Side-chain changes in a minibinder against a bacterial phosphoesterase

The target is a bacterial phosphoesterase, or possibly one domain of it.

Target sequence: MKKIGVISDTHLSESGKRGIPERVFDYFRGVDFILHAGDFTSRRAINDLQVIAPVIGVRGNNDPAHLELPRSRRIGVEGVVIGLCHGDRGESLHQKPLGQFAGNNSTAANALSLFQFEDDIDCLIFGHSHNPLVAWHRHNGRQILFLNPGSPTDKRFGPYFGCALLTIEGDRIEPQLWTW

Starting binder, 69 residues: MSKEIIEILQTIADEEVLEEAMKNMEENVKGIVDDYKSDGYDNITVTRKSKPDEDGENITFTIEIEVDV

Predicted structure:
């Protein structure tokens, strides 16, 4: 069994007053690692979160090149495969994402466009919109979990901050999303 | 502190049925949160959990709404 902290869009400057809220450290206590869906803005979020567990991230549209983050990652965890990207842009699709869900959510559509042709993806984690989301979608007889943790520090025009946890055991994945 | 718990068992047989069920669930959560806010409660945390069953035929959704009074 693996426990994974999921966080995004922390937008922390090196010297700013805003920091990772204390509740995130409580929610992430004892996780095996942390996935960050991009827009760190500086190394501060990495430095602060790494006291809990290793931080694995992707590059968001506001991340400087010197952070040396890839645009996407495909991560195997036990029997589960996770696609991780920011969701600020995607690739051209030969066919639209399935259902109304992805058609009504451009960041989800971007994330799906990067991983749609990989038949083994079980979970798509993305950020960018600052809008917390947990949704299940059935595609070609497989369940796919869509997860945007939101931002714990910057909700933009949305009503909620957020972060999430994944519990993985074999091929089973169980999301837990907090919004406040 | 006040805490409400909503538990929903949802069949996964049809993509459109599942998508509509999740949409309706989120609308209900929003309604409850908005009612607390209109009553003057500002410190609200929503925890959303979901768990597919072993055979993958159903998902249990558990929503916990905590209000700091």
């Amino acid at each position: 069994m693996k426990k994974i902290g999921v966080i995004s869009d922390t937008h922390l400057s090196e010297s700013g007053k805003r920091g990772i809220p204390e509740r995130v450290f409580d929610y992430f206590r004892g996780v095996d690692f942390i996935l960050h869906a991009g827009d760190f803005t500086s190394r501060r979020a990495i430095n602060d979160l790494q006291v809990i567990a290793p931080v694995i991230g992707v590059r968001g549209n506001n991340d400087p090149a010197h952070l040396e983050l890839p645009r996407s990652r495909r991560i195997g965890v036990e029997g589960v495969v996770i696609g991780l990207c920011h969701g600020d842009r995607g690739e051209s699709l030969h066919q639209k994402p399935l259902g109304q869900f992805a058609g009504n959510n451009s960041t989800a559509a971007n994330a799906l466009s990067l991983f749609q042709f990989e038949d083994d993806i079980d979970c798509l984690i993305f950020g960018h919109s600052h809008n917390p989301l947990v949704a299940w979608h059935r595609h070609n007889g497989r369940q796919i979990l869509f997860l945007n943790p939101g931002s714990p520090t910057d909700k933009r025009f949305g009503p909620y901050f957020g972060c999430a946890l994944l519990t993985i055991e074999g091929d089973r994945i169980e999301p837990q999303l907090w919004t406040w | 502190m006040s805490k409400e718990i909503i538990e929903i068992l949802q069949t996964i047989a049809d993509e459109e049925v599942l998508e509509e069920a999740m949409k309706n669930m989120e609308e209900n959560v929003k309604g409850i949160v908005d009612d607390y806010k209109s009553d003057g409660y500002d410190n609200i945390t929503v925890t959303r959990k979901s768990k597919p069953d072993e055979d993958g035929e159903n998902i249990t959704f558990t929503i916990e709404i905590e209000v700091d009074v």

The site centers on two target strands, one carrying Trp136 and the other running from Arg172 to Trp180, with helices and loops around them. The binder's second strand pairs with the latter through backbone hydrogen bonds, and its helix lies alongside. All structures and effects on binding are computed estimates, untested by experiment. Below, the changed residues belong to the binder and the residues they touch belong to the target.

1. Val33→Tyr changes a helix residue resting on Tyr160, and Thr45→Gln a second-strand residue hydrogen-bonded to Arg23. With these changes, the binder is predicted to bind about as strongly. Tyr33 keeps the contact, and the longer Gln45 also reaches Tyr27 and Trp178. Elsewhere, binder Glu15 gains a salt bridge to Arg138, while binder Ile12 and Leu18 lose their packing. Gains and losses may cancel, and the starting binder remains the best design so far.

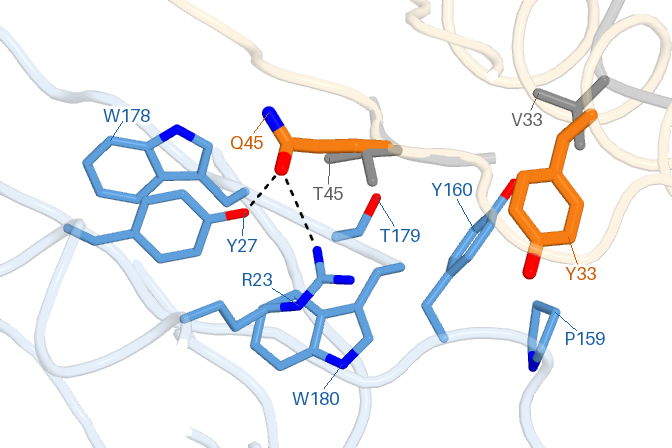
Thr45→Gln and Val33→Tyr near Arg23, Tyr27, Tyr160 and Trp178, with old side chains gray, new ones orange and target residues blue. The close-ups each come from a single predicted structure, whose polar contacts are dashed; the text follows the consensus of the predictions, so the two can differ.

2. Glu19→Leu and Ile44→Phe alter residues that only graze Phe101 and Thr179/Trp180, respectively. Lys49→Tyr replaces a contact with Gln176, and Ser50→Val a serine hydrogen-bonded to Trp136. This mutant is predicted to bind far worse and is dropped. It has no reliable pose, so any explanation is tentative, but branched valine may crowd the spot beside Trp136.

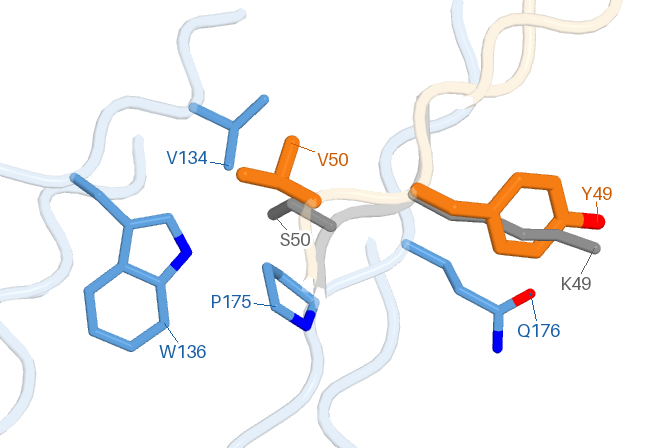
Ser50→Val and Lys49→Tyr near target Trp136, Pro175 and Gln176.

3. Glu19→Phe, in the helix near Phe101, accompanies three second-strand changes. Thr45→Val removes the hydrogen bond to Arg23, Arg48→His replaces a side chain touching Val134, Leu177 and Thr179, and Pro52→Leu alters a contact with Trp136. The target is expected to find this mutant a tighter partner, and it becomes the best design so far. Phe19 lies against Gln100 and Phe101, Val45 against Trp178 and Leu52 against Trp136, while His48 keeps the backbone pairing with Leu177. New nonpolar contact with aromatic rings may outweigh the packing that binder Leu18, Met22 and Phe61 lose on Trp136, though no single change can be credited.

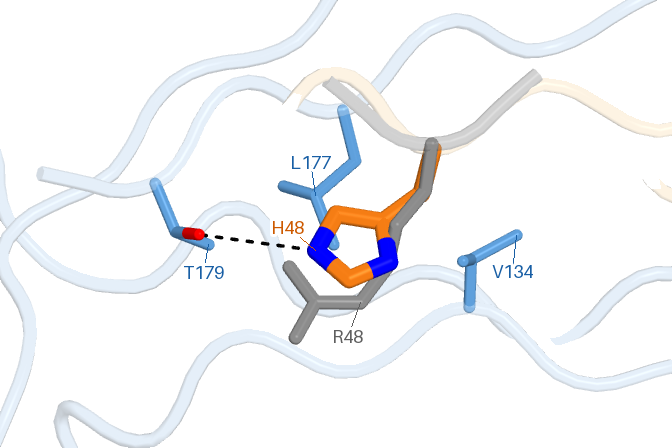
Arg48→His beside target Val134, Leu177 and Thr179.

4. Ser50→Asn alters the hydrogen bond to Trp136, and Lys51→Pro removes a salt bridge to Glu174. Ile44→Val and Glu54→Asp shorten residues at the fringe, near Thr179 and Arg172. So changed, the binder is predicted to bind much less strongly, and the changes are discarded. No dependable pose emerges. Proline lacks a backbone NH and may distort the pairing strand, besides giving up the lysine's charge.

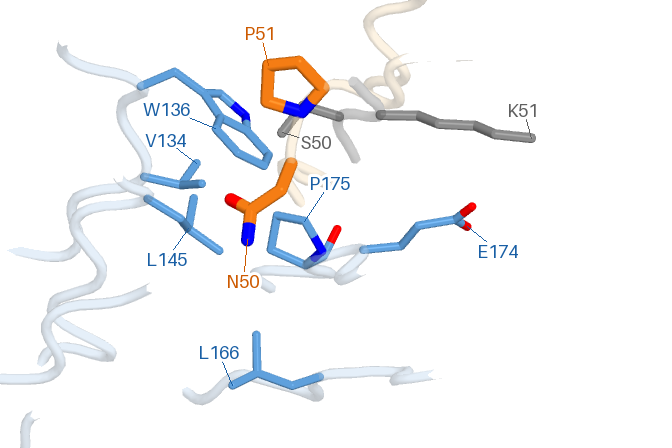
Ser50→Asn and Lys51→Pro overlaid on the earlier pose, near target Trp136, Glu174 and Pro175.

5. Lys49→Ser shortens a strand residue lying against Gln176, and Glu54→Trp enlarges a loop residue that just brushes Arg172. This mutant binds far worse in the model and is set aside. Its placement is uncertain. Serine cannot cover Gln176 as lysine's long chain does, and the loop loses a negative charge near an arginine; either could matter.

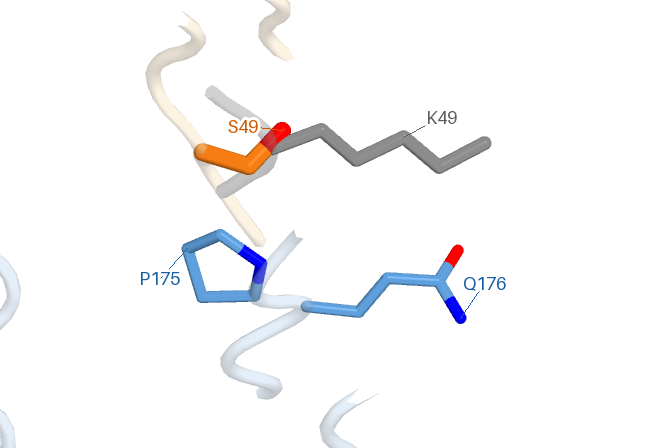
Lys49→Ser overlaid on the earlier pose, near target Pro175 and Gln176.

6. Ile12→Arg changes a first-strand contact with Gln143, and Met22→His a helix contact with Ala135. Val46→Met and Asp53→Val alter residues with backbone hydrogen bonds to Thr179 and Arg172, respectively. The target is predicted to find this a much looser partner, and it is not kept. The model cannot place it with confidence. Arg12 would bring positive charge close to the target's Arg138, one of several possible causes.

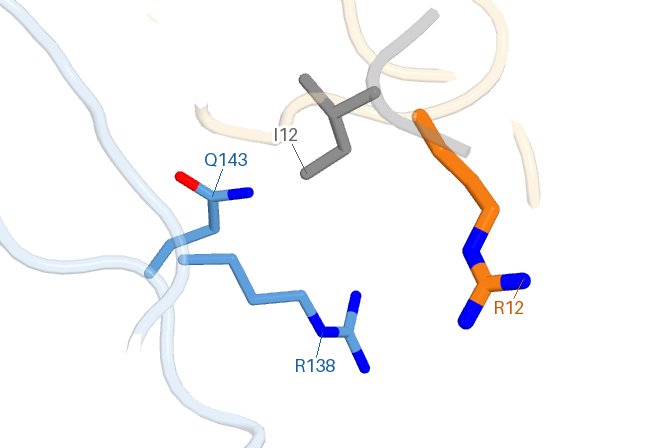
Ile12→Arg overlaid on the earlier pose, near target Arg138 and Gln143.

7. Phe19→Tyr adds a hydroxyl to the ring touching Gln100 and Phe101, and Lys51→Leu replaces the partner of Glu174. With this pair, the binder is expected to bind much less strongly, so neither is retained. No trustworthy pose is found. As in mutant 4, the salt bridge becomes impossible, which suggests that Lys51 is useful, although the hydroxyl could also be responsible.

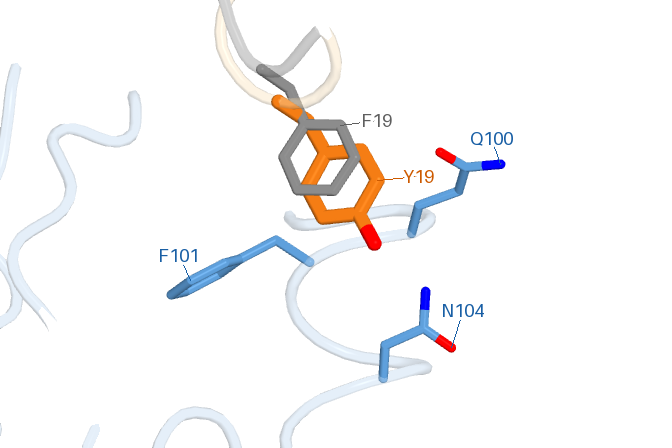
Phe19→Tyr overlaid on the earlier pose, near target Gln100, Phe101 and Asn104.

8. Asp53→Glu lengthens the loop residue whose backbone bonds to Arg172, and Glu54→Asn neutralizes its neighbor, which scarcely reaches that arginine. The mutant is predicted to bind far worse and is abandoned. It has no settled pose, and the earlier contacts do not explain so large an effect. Aspartate often stabilizes turns, so the loop's shape may be involved.

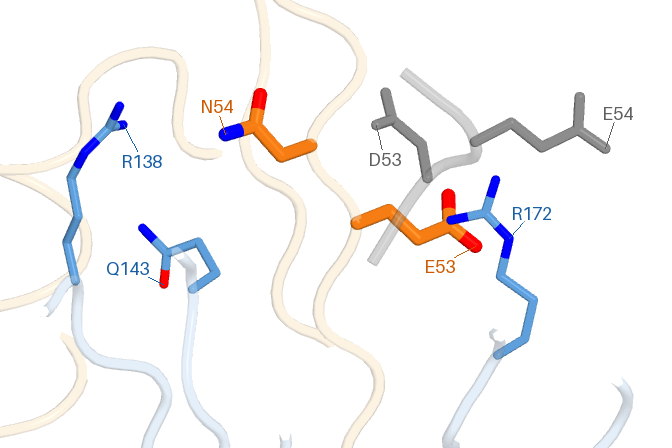
Asp53→Glu and Glu54→Asn overlaid on the earlier pose, near target Arg138, Gln143 and Arg172.

9. Glu15→Leu replaces a helix residue hydrogen-bonded to the backbone of Arg138, and Phe19→Tyr again alters the ring beside Phe101. Val45→Leu enlarges the contact with Trp178, and Phe61→Glu changes a third-strand residue in marginal contact with Trp136. The target is expected to find this a far looser partner, and it is dropped. The pose is unresolved. Leucine cannot make the glutamate's hydrogen bond, and Glu61 puts a charge in probably nonpolar surroundings.

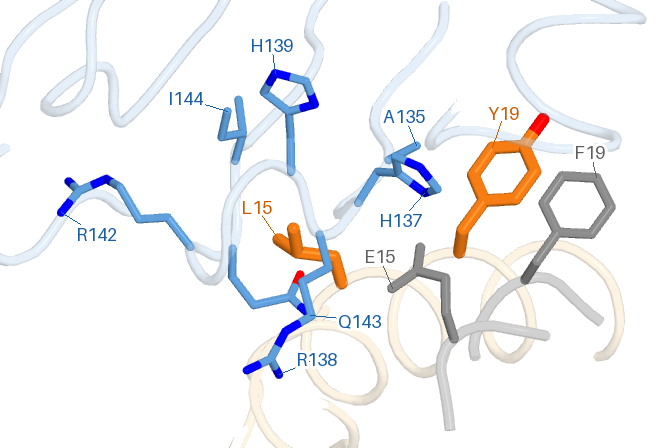
Phe19→Tyr and Glu15→Leu overlaid on the earlier pose, near target Ala135, His137 and Arg138.

10. Three helix changes, Glu15→Lys, Met22→Lys and Lys37→Glu, affect residues that bond to Arg138, touch Ala135 and skim Tyr160, respectively. His48→Tyr alters the residue paired with Leu177. Thus changed, the binder is predicted to bind much less strongly and is not carried forward. No reliable pose results. Lys15 may be repelled by Arg138, and Lys22 would place a charge where methionine offered a nonpolar surface.

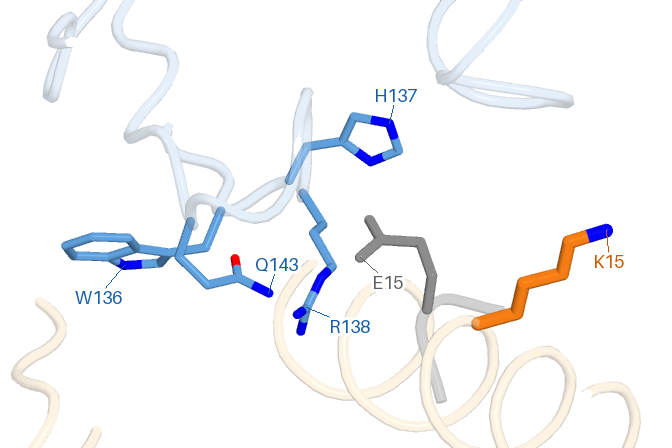
Glu15→Lys overlaid on the earlier pose, near target Trp136, His137 and Arg138.

11. Lys30→Gln in the helix and Asn58→Ala in a loop change residues with no consistent target contact. Ser50→Ala removes the hydroxyl beside Trp136, and Phe61→Tyr adds one to a ring that hardly touches it. This mutant is predicted to bind better and becomes the best design so far. Gln30 rests against Tyr160 and hydrogen-bonds to it, Tyr61 bonds to the backbone of Trp136, and Ala50 bonds to Trp136 through its own backbone. Ala58 stays clear of the target. The new polar contacts plausibly share the gain, and the serine hydroxyl appears dispensable.

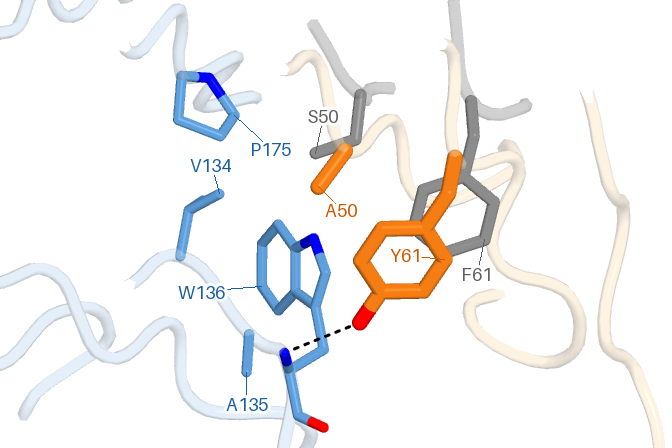
Ser50→Ala and Phe61→Tyr near target Val134, Ala135, Trp136 and Pro175.

12. Glu15→Phe replaces a residue now salt-bridged to Arg138, and Ala50→Met lengthens the small side chain beside Trp136. The target is predicted to find this mutant a much looser partner, and it is discarded. It cannot be placed reliably. Phenylalanine forfeits the charge pairing, and methionine, like valine and asparagine before it, may be too large for position 50.

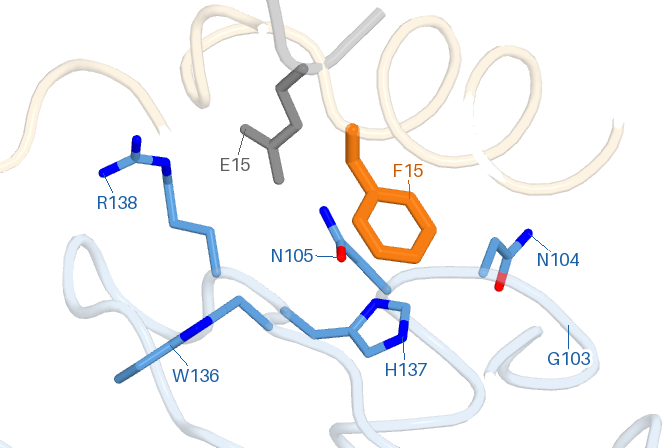
Glu15→Phe overlaid on the earlier pose, near target Asn105, His137 and Arg138.

13. Ala50→Glu, Leu52→Ala and Ile59→Val all alter neighbors of Trp136, with Leu52 also touching Gln143. Glu57→Gln neutralizes a loop residue at the edge of Arg138. With these changes, the binder is expected to bind much less strongly, and they are set aside. The pose is again uncertain. Glutamate may force bulk and charge against the tryptophan, while Ala52 would leave part of its ring uncovered.

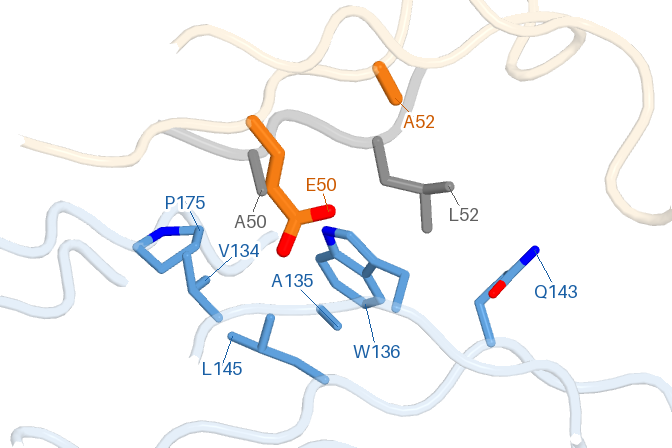
Ala50→Glu and Leu52→Ala overlaid on the earlier pose, near target Trp136, Gln143 and Pro175.

14. Val29→Ile and Lys37→Leu change helix residues, the first without lasting target contact and the second grazing Tyr160. Val46→Ile alters the residue paired with Thr179, and Ile59→Pro a third-strand contact with Trp136. The mutant is computed to bind far worse and is not kept. No convincing pose appears. Proline may disrupt the binder's own sheet, though the other changes cannot be excluded.

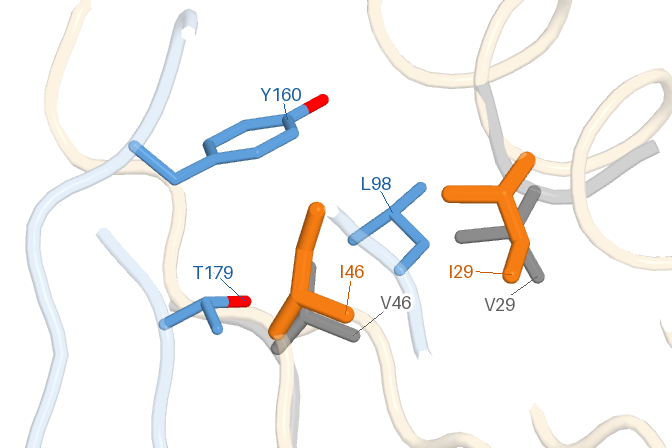
Val46→Ile and Val29→Ile overlaid on the earlier pose, near target Leu98, Tyr160 and Thr179.

15. Met22→Asn changes the contact with Ala135, and Gln30→Tyr the hydrogen-bond partner of Tyr160. Ile44→Val trims a residue near Thr179 and Trp180, and Thr47→Tyr enlarges one lying against Gln176 and Trp178. The target is expected to find this a far looser partner, and it is dropped. Its position is undetermined. The tyrosines may be too bulky, and Met22 again gives way to a more polar residue.

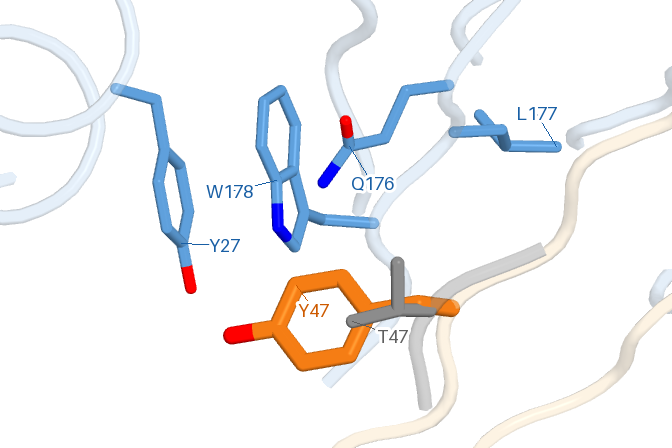
Thr47→Tyr overlaid on the earlier pose, near target Tyr27, Gln176 and Trp178.

16. Leu9→Thr changes a first-strand residue with no regular target contact, and Ile59→Val removes a methyl group from a side chain touching Trp136. So changed, the binder is predicted to bind more strongly and becomes the best design so far. Val59 still touches Trp136, and Thr9 remains outside the interface. Binder Glu57 gains a salt bridge to Arg138 and binder Tyr61 reaches Ala135, while binder Glu26 leaves Leu98. The benefit may come from a subtle reseating of the binder. Val59 also appeared in mutant 13, whose loss therefore probably arose from its other changes.

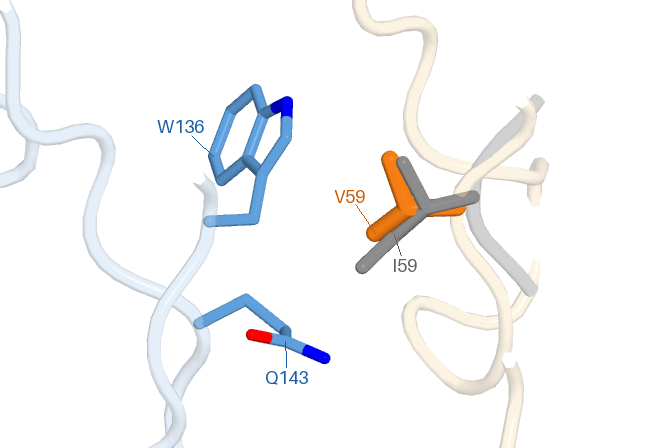
Ile59→Val beside target Trp136 and Gln143.

17. Phe19→Glu changes a ring that now only brushes Gly103. Ala50→Pro, Leu52→Pro and Tyr61→Phe alter residues touching Trp136, the last two also meeting Gln143 and Ala135, respectively. This mutant is predicted to bind far worse and is discarded. It adopts a different pose, in which none of the changed residues keeps a steady target contact. Three changes restore starting residues, so suspicion falls on Pro50, which could break the strand pairing, although its effect is not isolated.

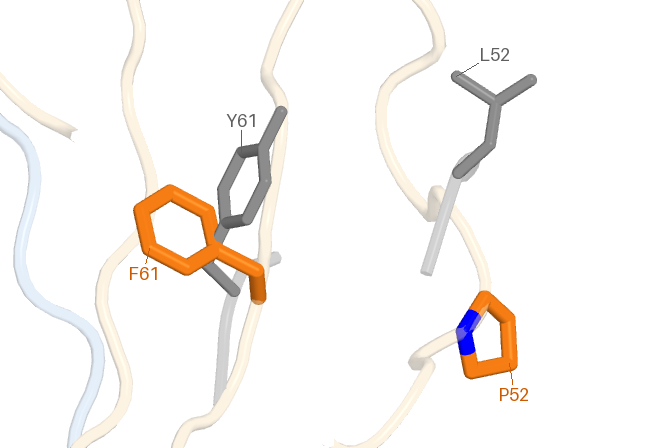
Tyr61→Phe and Leu52→Pro, with the earlier binder overlaid on the mutant's pose and no target residue drawn.

The best design overall is mutant 16, which also carries the changes of mutants 3 and 11. It is predicted to bind far better than the starting binder, with a confidently modeled interface.

Final sequence: MSKEIIEITQTIADEEVLFEAMKNMEENVQGIVDDYKSDGYDNIVVTHKAKLDEDGEAVTYTIEIEVDV

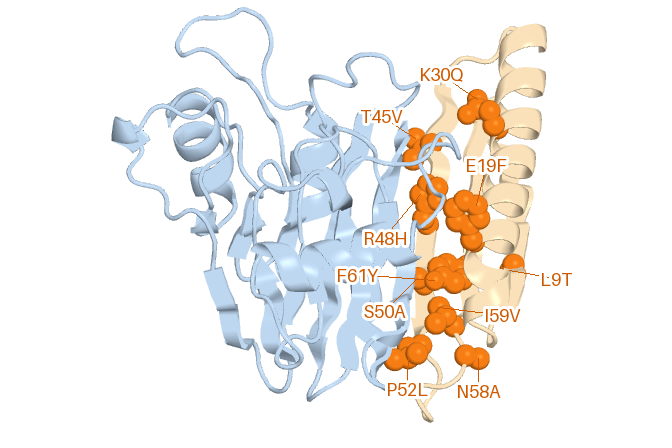
The final complex, with the target pale blue, the binder pale orange and side chains that differ from the start as orange spheres.

For this target, the predictions favor an unbroken binder strand whose Val46 and His48 pair with the target's Thr179 and Leu177. Along that strand, binder Thr47 and Lys49 lie against Gln176, and Lys51 offers a positive charge near Glu174. Around the target's Trp136, they favor a small residue at binder position 50, nonpolar side chains at 52 and 59, and a tyrosine at 61 to reach the backbone. Glutamates at binder positions 15 and 57 suit the target's His137 and Arg138. On the binder's helix, Met22 and Glu26 cover the loop around Phe101, and Gln30 supplies a hydrogen bond to Tyr160.

The predictions disfavor proline at binder positions 50, 51 and 59, anything larger than serine at 50, polar replacements for Met22, and loss of the charges at 15 and 51. Every mutant combines several changes, so these preferences remain inferences about the individual positions.